Editing a nanobody against the ribosome-associated heat shock protein Hsp15

The target, Hsp15 from Bacteroidota: MSESKRIDKWLWSVRIFKTRSLATEACKGGKVKLNGDPVKPARELKAGDEISFKQSIITRTVKVLAFPPSRVAAKLVAGFMDDLTPAEEYQRLKDMRELGPSVFHTGKGRPTKRNRRKLDNLF

The starting nanobody, numbered sequentially along the chain: QWQLVESGGGLVQAGGSLRLSCTASGFTVGLVLSGWYRQTAGNEREWVAFIASDGSTLYADSVKGRFTISRDNAKNTVYLQMNSLKPEDTAVYYCAAKEEGGLRASWGQGTPVTVSS

Predicted structure:
Amino acid sequence: MSESKRIDKWLWSVRIFKTRSLATEACKGGKVKLNGDPVKPARELKAGDEISFKQSIITRTVKVLAFPPSRVAAKLVAGFMDDLTPAEEYQRLKDMRELGPSVFHTGKGRPTKRNRRKLDNLF
Amino acid sequence: QWQLVESGGGLVQAGGSLRLSCTASGFTVGLVLSGWYRQTAGNEREWVAFIASDGSTLYADSVKGRFTISRDNAKNTVYLQMNSLKPEDTAVYYCAAKEEGGLRASWGQGTPVTVSS
């Protein structure tokens, strides 16, 4: 039985969660899906499994490539997963950061002339 | 576009050495994460060693101290020096590369390595 194949440990190892306890709690709380379904934190992963989770305002989806023995440095994380997140999700995050929260939070009124140009450039 | 071609595999006696090469085209190996994986029949592919753009390396526990990953930027090539080979190292070895914030890896075709007793 490989400890490194538990979904909660894997999520921590690839730096999706800052601590293993946060990864465990996210699984228990239904915030992590494995192949579209809620998952228990001890669930054993396989290469090719797809995991989705909420991060900021977007939902990320990753494919498991391999199983690190422990938490890895950020520059090496990409070797353990492929990112399957639709480009539109990343575009939503970019739009929020460039246009500021007030454009998205208030929902009031028409975009200003400046904000309209930024939105148009992003389409 | 991104292409990776492995070479250097073959048959070797236990205790021997091999050097695998992975020549890249369509991108610069020094700017990406590169690595080696291996797969035996009927099993999942497993990671072996990675080298990041800044030169940082990571090794699977089963190969630490015996295998060394390196690269030659002038030849756009990643190497895996495999020393003190064991029959358990018998596998098809695959090279892969990916931008460190990138979505998907590009893979080579694989090069078989057989370590006989």
């Amino acid at each position: 039985m490989s400890e490194s194949k538990r979904i909660d440990k894997w999520l921590w190892s690839v730096r999706i969660f800052k601590t293993r306890s946060l990864a465990t709690e996210a699984c228990k709380g239904g915030k992590v899906k494995l192949n579209g379904d809620p998952v228990k934190p001890a669930r054993e992963l396989k290469a090719g499994d797809e995991i989705s989770f909420k991060q900021s305002i977007i939902t990320r989806t990753v494919k498991v490539l391999a199983f690190p023995p422990s938490r890895v440095a950020a520059k090496l994380v990409a070797g353990f997963m492929d990112d399957l997140t639709p480009a539109e999700e990343y575009q939503r995050l970019k739009d929020m950061r460039e246009l500021g929260p007030s454009v998205f939070h208030t929902g009031k009124g028409r975009p200003t002339k400046r904000n309209r140009r930024k939105l148009d450039n992003l389409f | 576009q991104w292409q990776l071609v492995e070479s250097g595999g073959g048959l070797v006696q236990a205790g021997g050495s091999l050097r695998l090469s992975c020549t890249a085209s369509g991108f610069t190996v020094g700017l990406v994460l590169s690595g080696w994986y291996r797969q035996t029949a009927g099993n999942e592919r497993e990671w072996v060693a990675f080298i990041a753009s800044d030169g940082s390396t990571l090794y699977a526990d089963s190969v630490k101290g015996r295998f060394t990953i390196s690269r030659d930027n002038a030849k756009n090539t990643v190497y895996l020096q495999m020393n003190s080979l064991k029959p358990e190292d018998t596998a098809v070895y695959y090279c892969a590369a990916k931008e460190e914030g990138g979505l998907r890896a590009s893979w080579g075709q694989g090069t078989p390595v057989t370590v006989s007793s």

All structures here are predicted, and every binding outcome is computed from them rather than measured.

Design 1. Problem: In the starting binder, the first parent, Asp54 in CDR2 rests against target Lys75. Binder Lys98 in CDR3 forms a salt bridge with target Asp82 and hydrogen bonds to the backbone of Ala78 and Met81. What do D54L and K98S do together? Solution: The design ranks far worse, and no reliable binding pose emerges. Serine is probably too short to replace lysine's polar contacts, though either edit could be responsible. Both are dropped.

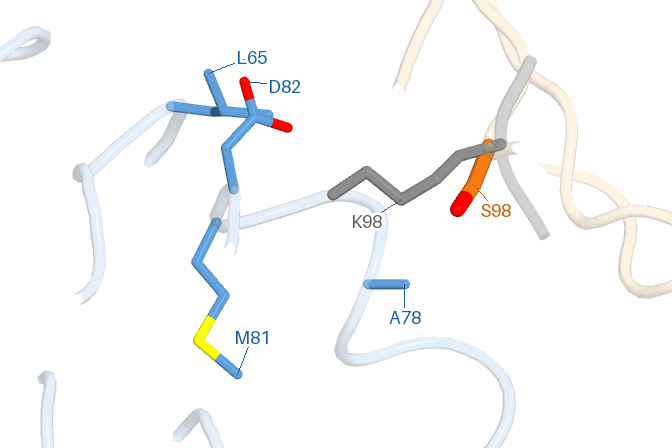
K98S laid onto the parent's pose, with the old side chain gray, the new one orange, and target Leu65, Ala78, Met81 and Asp82 blue. Each close-up shows one of several predicted models, with close polar atoms joined by dashes; a bond that most other predictions lack is treated as absent in the text.

Design 2. Problem: Binder Phe50, in CDR2, lies against target Gly79 and Phe80. What happens when F50Y adds a hydroxyl to its ring? Solution: Predicted affinity is much lower, so the parent stays. The binder cannot be placed with confidence. One possibility is that this largely nonpolar helical patch accommodates the extra polar group poorly.

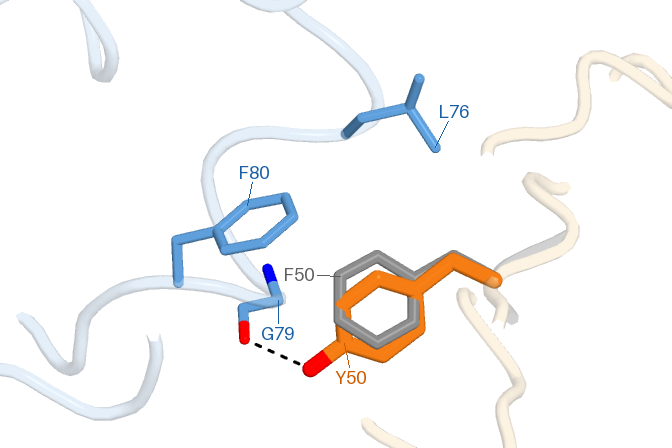
F50Y beside target Leu76, Gly79 and Phe80.

Design 3. Problem: The methyl group of binder Ala52, in CDR2, touches target Lys75. How does A52W fare? Solution: It comes out far behind in the prediction and is discarded. There is no dependable pose to inspect, but a bulky indole may not fit where alanine sits close to the target's helix.

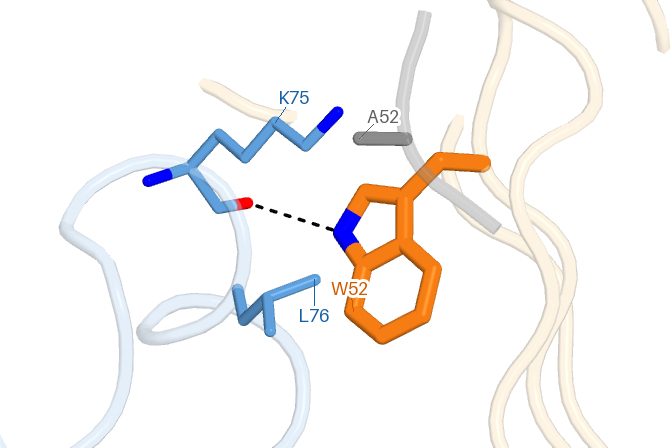
A52W with target Lys75 and Leu76.

Design 4. Problem: Binder Glu100, in CDR3, only grazes target Lys75 and Ala78. What follows from E100Q, which keeps the shape and removes the charge? Solution: The design ranks better and becomes the parent. Gln100 just brushes target Lys75, while binder Arg104 and Ala105 lose their contacts with target Asp82. These contact changes do not explain the gain.

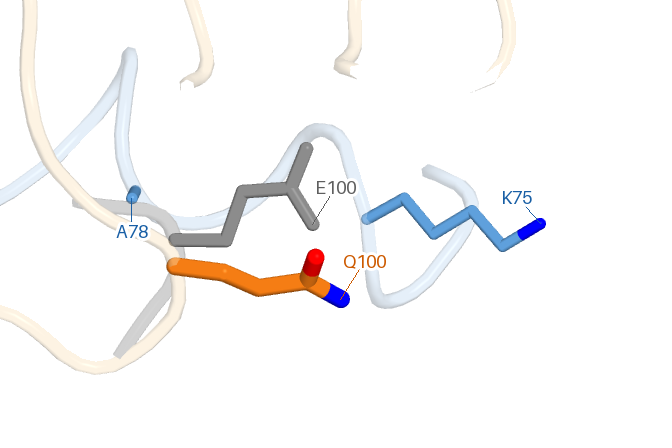
E100Q near target Lys75 and Ala78.

Design 5. Problem: F50W enlarges the binder ring that covers target Gly79 and Phe80. How does this compare with the new parent? Solution: Computed binding goes down sharply, and Phe50 is kept. The pose is uncertain. Since glycine has no side chain, the ring at this position lies close to the target's backbone, where there may be little room for tryptophan.

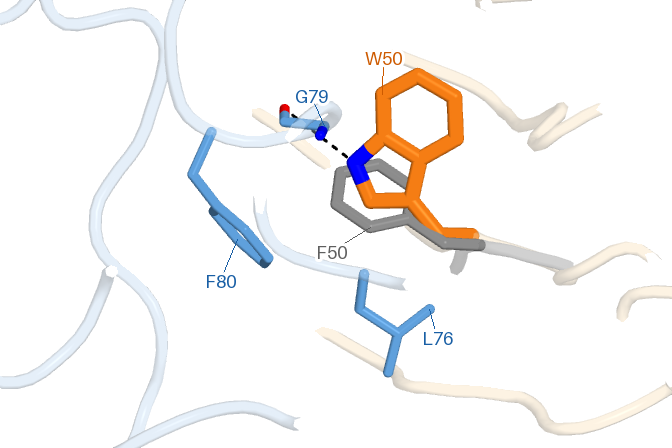
F50W with target Leu76, Gly79 and Phe80.

Design 6. Problem: In the current parent, binder Asp54 both touches target Lys75 and forms a salt bridge with it. What does removing the side chain with D54G do? Solution: The edit is predicted to be strongly deleterious and is rejected. No trustworthy complex results. Losing the charge pair is a likely cause, and glycine may also make CDR2 more flexible.

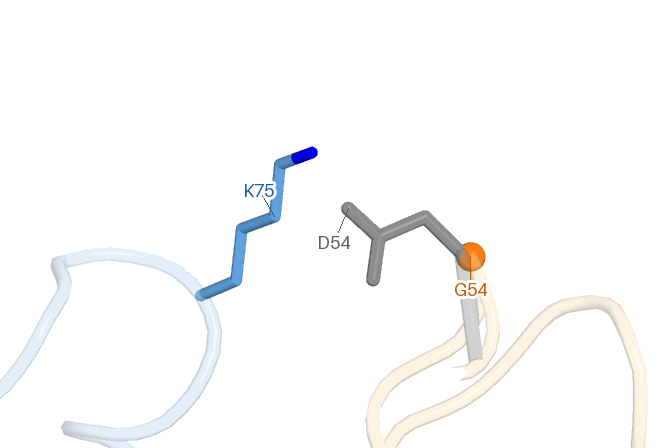
D54G laid onto the parent's pose, next to target Lys75.

Design 7. Problem: Binder Gly102, in CDR3, makes only glancing contact with target Asp83. What is the effect of adding a methyl group through G102A? Solution: The design ranks worse, so glycine remains. Ala102 finds no consistent contact with the target. Glycine allows backbone angles that are costly for alanine, so the penalty may lie in the shape of the loop.

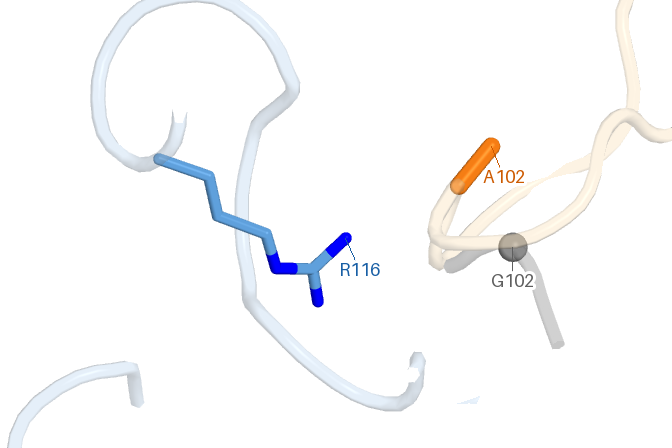
G102A, with the parent laid onto the new pose and target Arg116 drawn.

Design 8. Problem: Binder Phe50 sits on target Gly79 and Phe80, and binder Leu103 in CDR3 leans on target Asp83. How does the pair F50M and L103V perform? Solution: Predicted affinity is far lower, and neither edit is kept. The model settles on no clear pose. Trading a flat ring for a flexible chain may loosen the fit, as may shortening leucine, but the two effects cannot be separated.

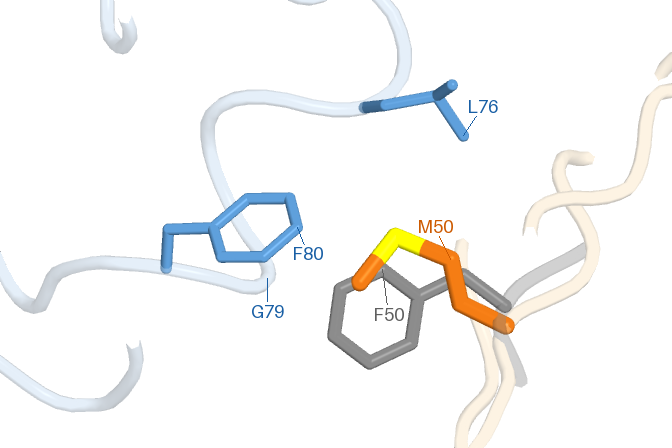
F50M alongside target Leu76, Gly79 and Phe80.

Design 9. Problem: Binder Asp54 pairs with target Lys75, while binder Lys98 pairs with target Asp82 and hydrogen bonds to the backbone of Ala78 and Met81. What if D54Y and K98Y put tyrosine at both sites? Solution: This design falls far behind the parent in the prediction and is set aside. Its placement is unreliable. Neutral tyrosines cannot preserve either salt bridge, which plausibly matters, although each edit's share is unknown.

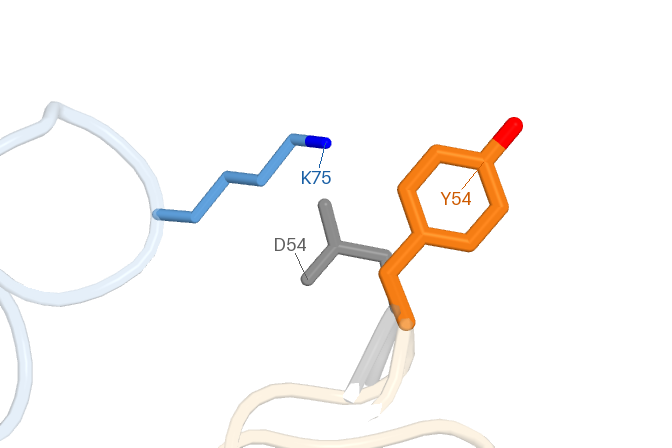
D54Y superimposed on the parent's pose, with target Lys75.

Design 10. Problem: In the binder's CDR2, Phe50 contacts target Gly79 and Phe80, and Ser56 scarcely reaches target Leu76. What comes of combining F50T with S56V? Solution: Computed binding drops steeply, leaving the parent unchanged. No convincing pose is found. Small, polar threonine probably cannot cover the surface that the ring does, though valine may also contribute.

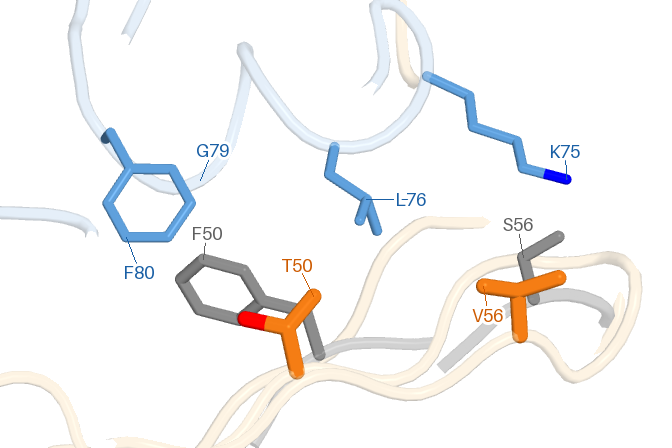
F50T and S56V with target Lys75, Leu76, Gly79 and Phe80.

Design 11. Problem: F50L replaces the binder's aromatic contact with target Gly79 and Phe80 by an aliphatic side chain. Where does it rank? Solution: It ranks worse than the parent and is not carried forward. Leu50 still touches both residues and adds target Leu76, and binder Ala105 regains its backbone hydrogen bond to target Asp82. The loss is milder than with tyrosine or tryptophan, suggesting that a compact nonpolar group fits here, with a flat phenyl ring fitting best.

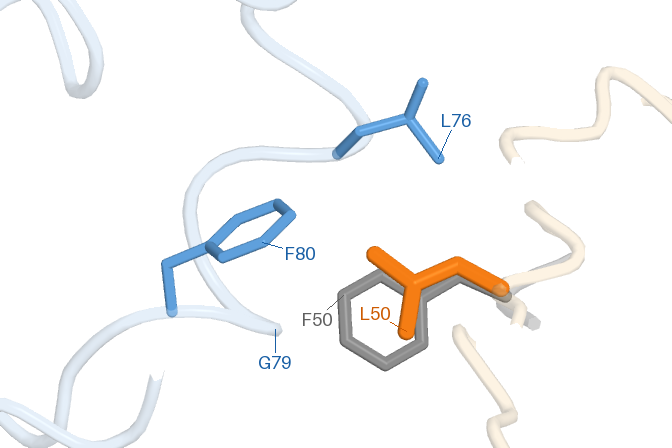
F50L next to target Leu76, Gly79 and Phe80.

Design 12. Problem: Binder Ala105, in CDR3, has only marginal contact with target Asp82. What does A105N change? Solution: The edit is predicted to be beneficial and joins E100Q in the new parent. Asn105 still only skims target Asp82, but binder Gln100 gains a hydrogen bond to the backbone of target Lys75. The benefit may therefore be indirect, arising from a small shift in CDR3.

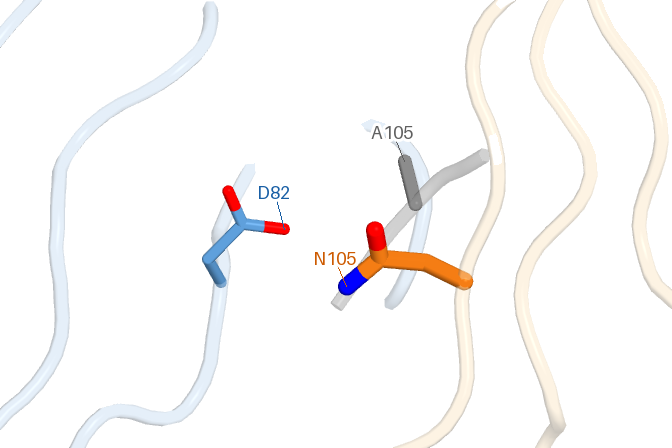
A105N near target Asp82.

Design 13. Problem: Binder Leu33, in CDR1, rests on target Leu76. How does its isomer do in L33I? Solution: Predicted affinity is lower, and the parent stands. Ile33 touches target Leu76 and Ala78, and binder Ala52 also reaches target Leu76, so the contacts do not account for the loss. Branching next to the backbone may suit this position less well.

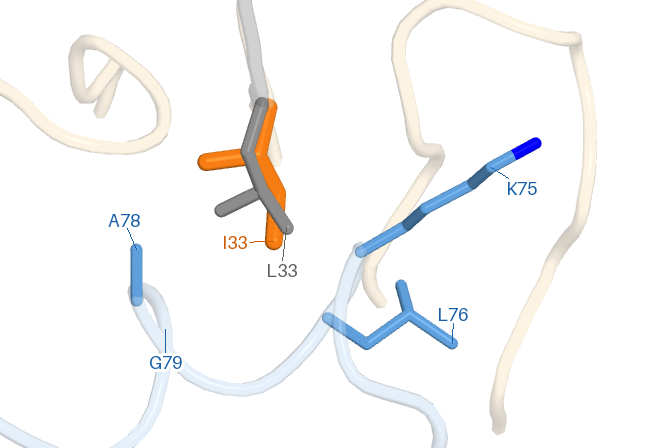
L33I with target Lys75, Leu76, Ala78 and Gly79.

Design 14. Problem: Binder Ser56 lightly brushes target Leu76, and binder Lys98 now lies along target Ala78 and Gly79 while pairing with Asp82. What results from S56G with K98D? Solution: The design ranks far worse, and both edits are dropped. Its binding arrangement is unresolved. A negative charge facing target Asp82 would be expected to turn attraction into repulsion, although the glycine edit cannot be excluded as a cause.

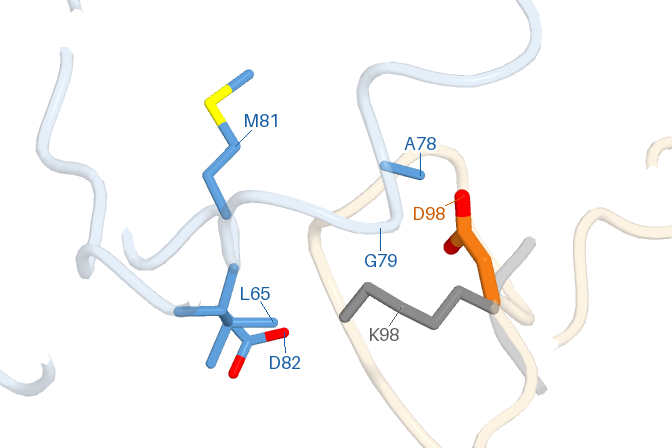
K98D laid onto the parent's pose, with target Leu65, Ala78, Gly79, Met81 and Asp82.

Design 15. Problem: L33Y puts a phenol ring where binder Leu33 meets target Leu76. How does the prediction respond? Solution: Computed binding goes down by a wide margin, so the edit is rejected. Without a credible pose the cause is unclear. The ring's bulk or the cost of burying its hydroxyl could be a burden in this parent.

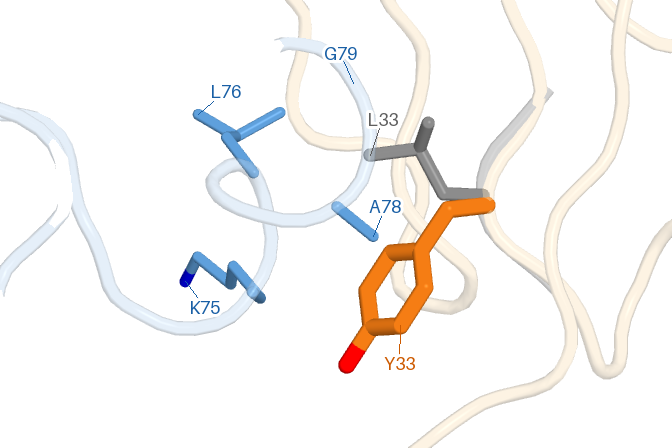
L33Y overlaid on the parent's pose, with target Lys75, Leu76, Ala78 and Gly79.

Design 16. Problem: Binder Phe50 still lies on target Gly79 and Phe80. What does F50Y do now that the parent carries E100Q and A105N? Solution: It again comes out far behind in the prediction and is discarded. This time there is a pose to read: Tyr50 keeps the ring's contacts and hydrogen bonds to the backbone of target Gly79, while binder Trp47 gains contact with target Pro69. The new bond may not repay the cost of stripping water from the hydroxyl and making room for it.

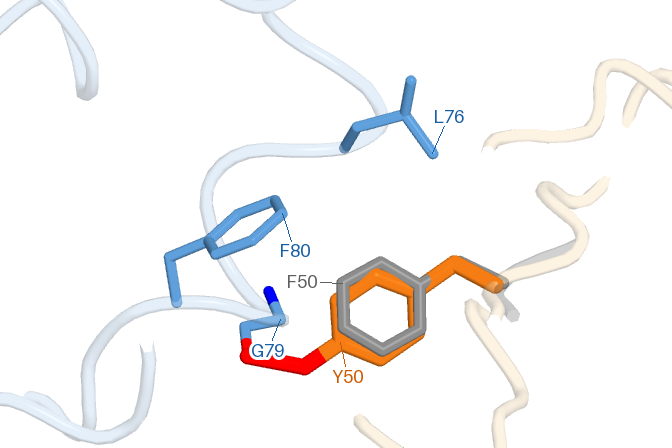
F50Y among target Leu76, Gly79 and Phe80.

Design 17. Problem: Binder Leu33 touches target Leu76, and binder Lys98 contacts target Ala78 and Gly79 and forms a salt bridge with Asp82. What do L33F and K98R do together? Solution: The design ranks better and becomes the parent. Phe33 lies over target Ala78 and Gly79. Arg98 keeps the salt bridge and hydrogen bonds to the backbone of target Ala78 and Met81. Binder Leu103 gains a backbone-to-backbone hydrogen bond with target Asp83, and binder Tyr37 and Arg104 settle against target Gly79 and Asp82, respectively. In exchange, binder Leu58 lets go of target Leu76, and binder Gln100 of target Lys75. Arginine's broad charged group and a ring without a hydroxyl may both suit this surface, but neither edit can be credited alone.

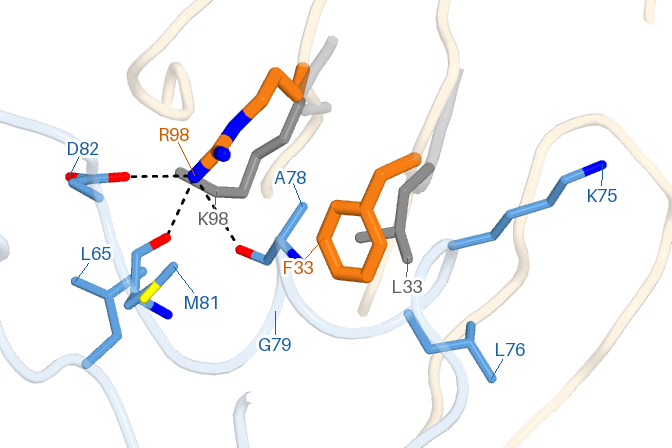
K98R and L33F with target Leu65, Lys75, Leu76, Ala78, Gly79, Met81 and Asp82.

Design 18. Problem: Binder Ser56 sits just within reach of target Leu76. What does the added methyl of S56T do? Solution: The edit is predicted to be about neutral, so the parent is retained. Thr56 rests against target Lys75, and binder Leu58 recovers its contact with target Leu76. These contacts may be too peripheral to make much difference.

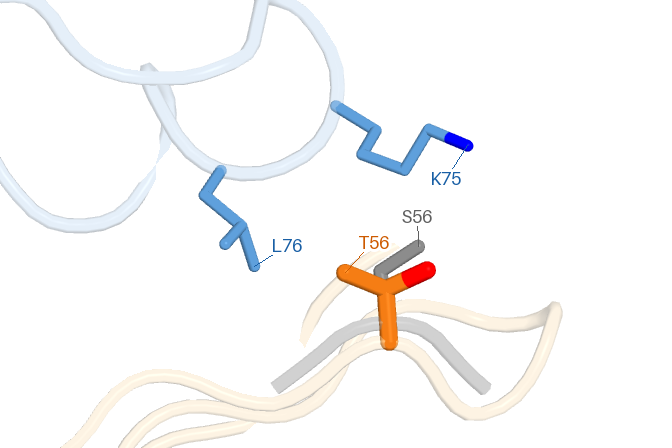
S56T beside target Lys75 and Leu76.

Design 19. Problem: Binder Asp54 forms a salt bridge with target Lys75, and binder Leu103 lies against target Asp83 with a hydrogen bond between their backbones. How do D54T and L103N fare? Solution: Predicted affinity is much lower, and neither edit is adopted. Thr54 and Asn103 touch the same partners, but the salt bridge and the backbone bond are gone. Binder Trp47 and Arg98 also lose hydrogen bonds to target Phe67 and Met81, respectively, and binder Tyr37 loses its close fit on target Gly79. New contacts from binder Phe33 and Leu58 to target Leu76 apparently do not compensate. A need for the charge at position 54 would agree with D54G, though either edit may contribute.

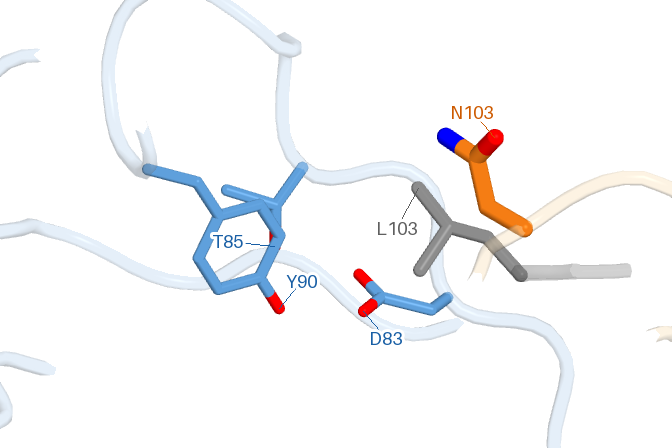
L103N with target Asp83, Thr85 and Tyr90.

The best overall is design 17, which carries L33F, K98R, E100Q and A105N and ranks far better than the starting nanobody in the prediction. Its sequence is: QWQLVESGGGLVQAGGSLRLSCTASGFTVGLVFSGWYRQTAGNEREWVAFIASDGSTLYADSVKGRFTISRDNAKNTVYLQMNSLKPEDTAVYYCAAREQGGLRNSWGQGTPVTVSS

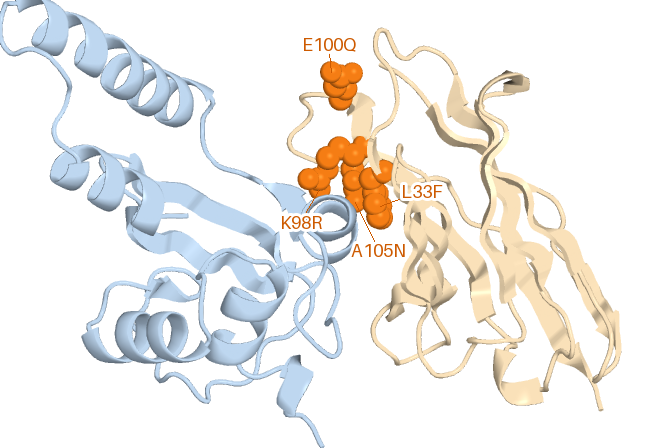
The whole final complex, with the target pale blue, the binder pale orange and the side chains that differ from the start as orange spheres.

The predictions favor a binder that covers the target's helical patch around Ala78, Gly79 and Phe80 with nonpolar rings. Phenylalanine is the best residue tried at binder position 50, and it is also favored at 33 when paired with Arg98. Complementary charges flank this patch. Binder Asp54 faces target Lys75, and a long, positive side chain at 98 reaches target Asp82 and the nearby backbone.

In CDR3, the predictions prefer glutamine at 100, glycine at 102 and asparagine at 105, and the best design keeps Leu103 paired through its backbone with target Asp83. The binder's framework also carries part of the modelled interface, though no edit tests it: Tyr37 meets target Gly79, Glu44 pairs with target Lys5, and Trp47 lies on target Ala66 and Phe80.

The predictions argue against tyrosine or isoleucine at binder position 33, a hydroxyl or a larger ring at 50, great bulk at 52, and edits that remove the charges at 54 or 98. They also reward fit over sheer contact, since several designs touch the target in new places and rank no better.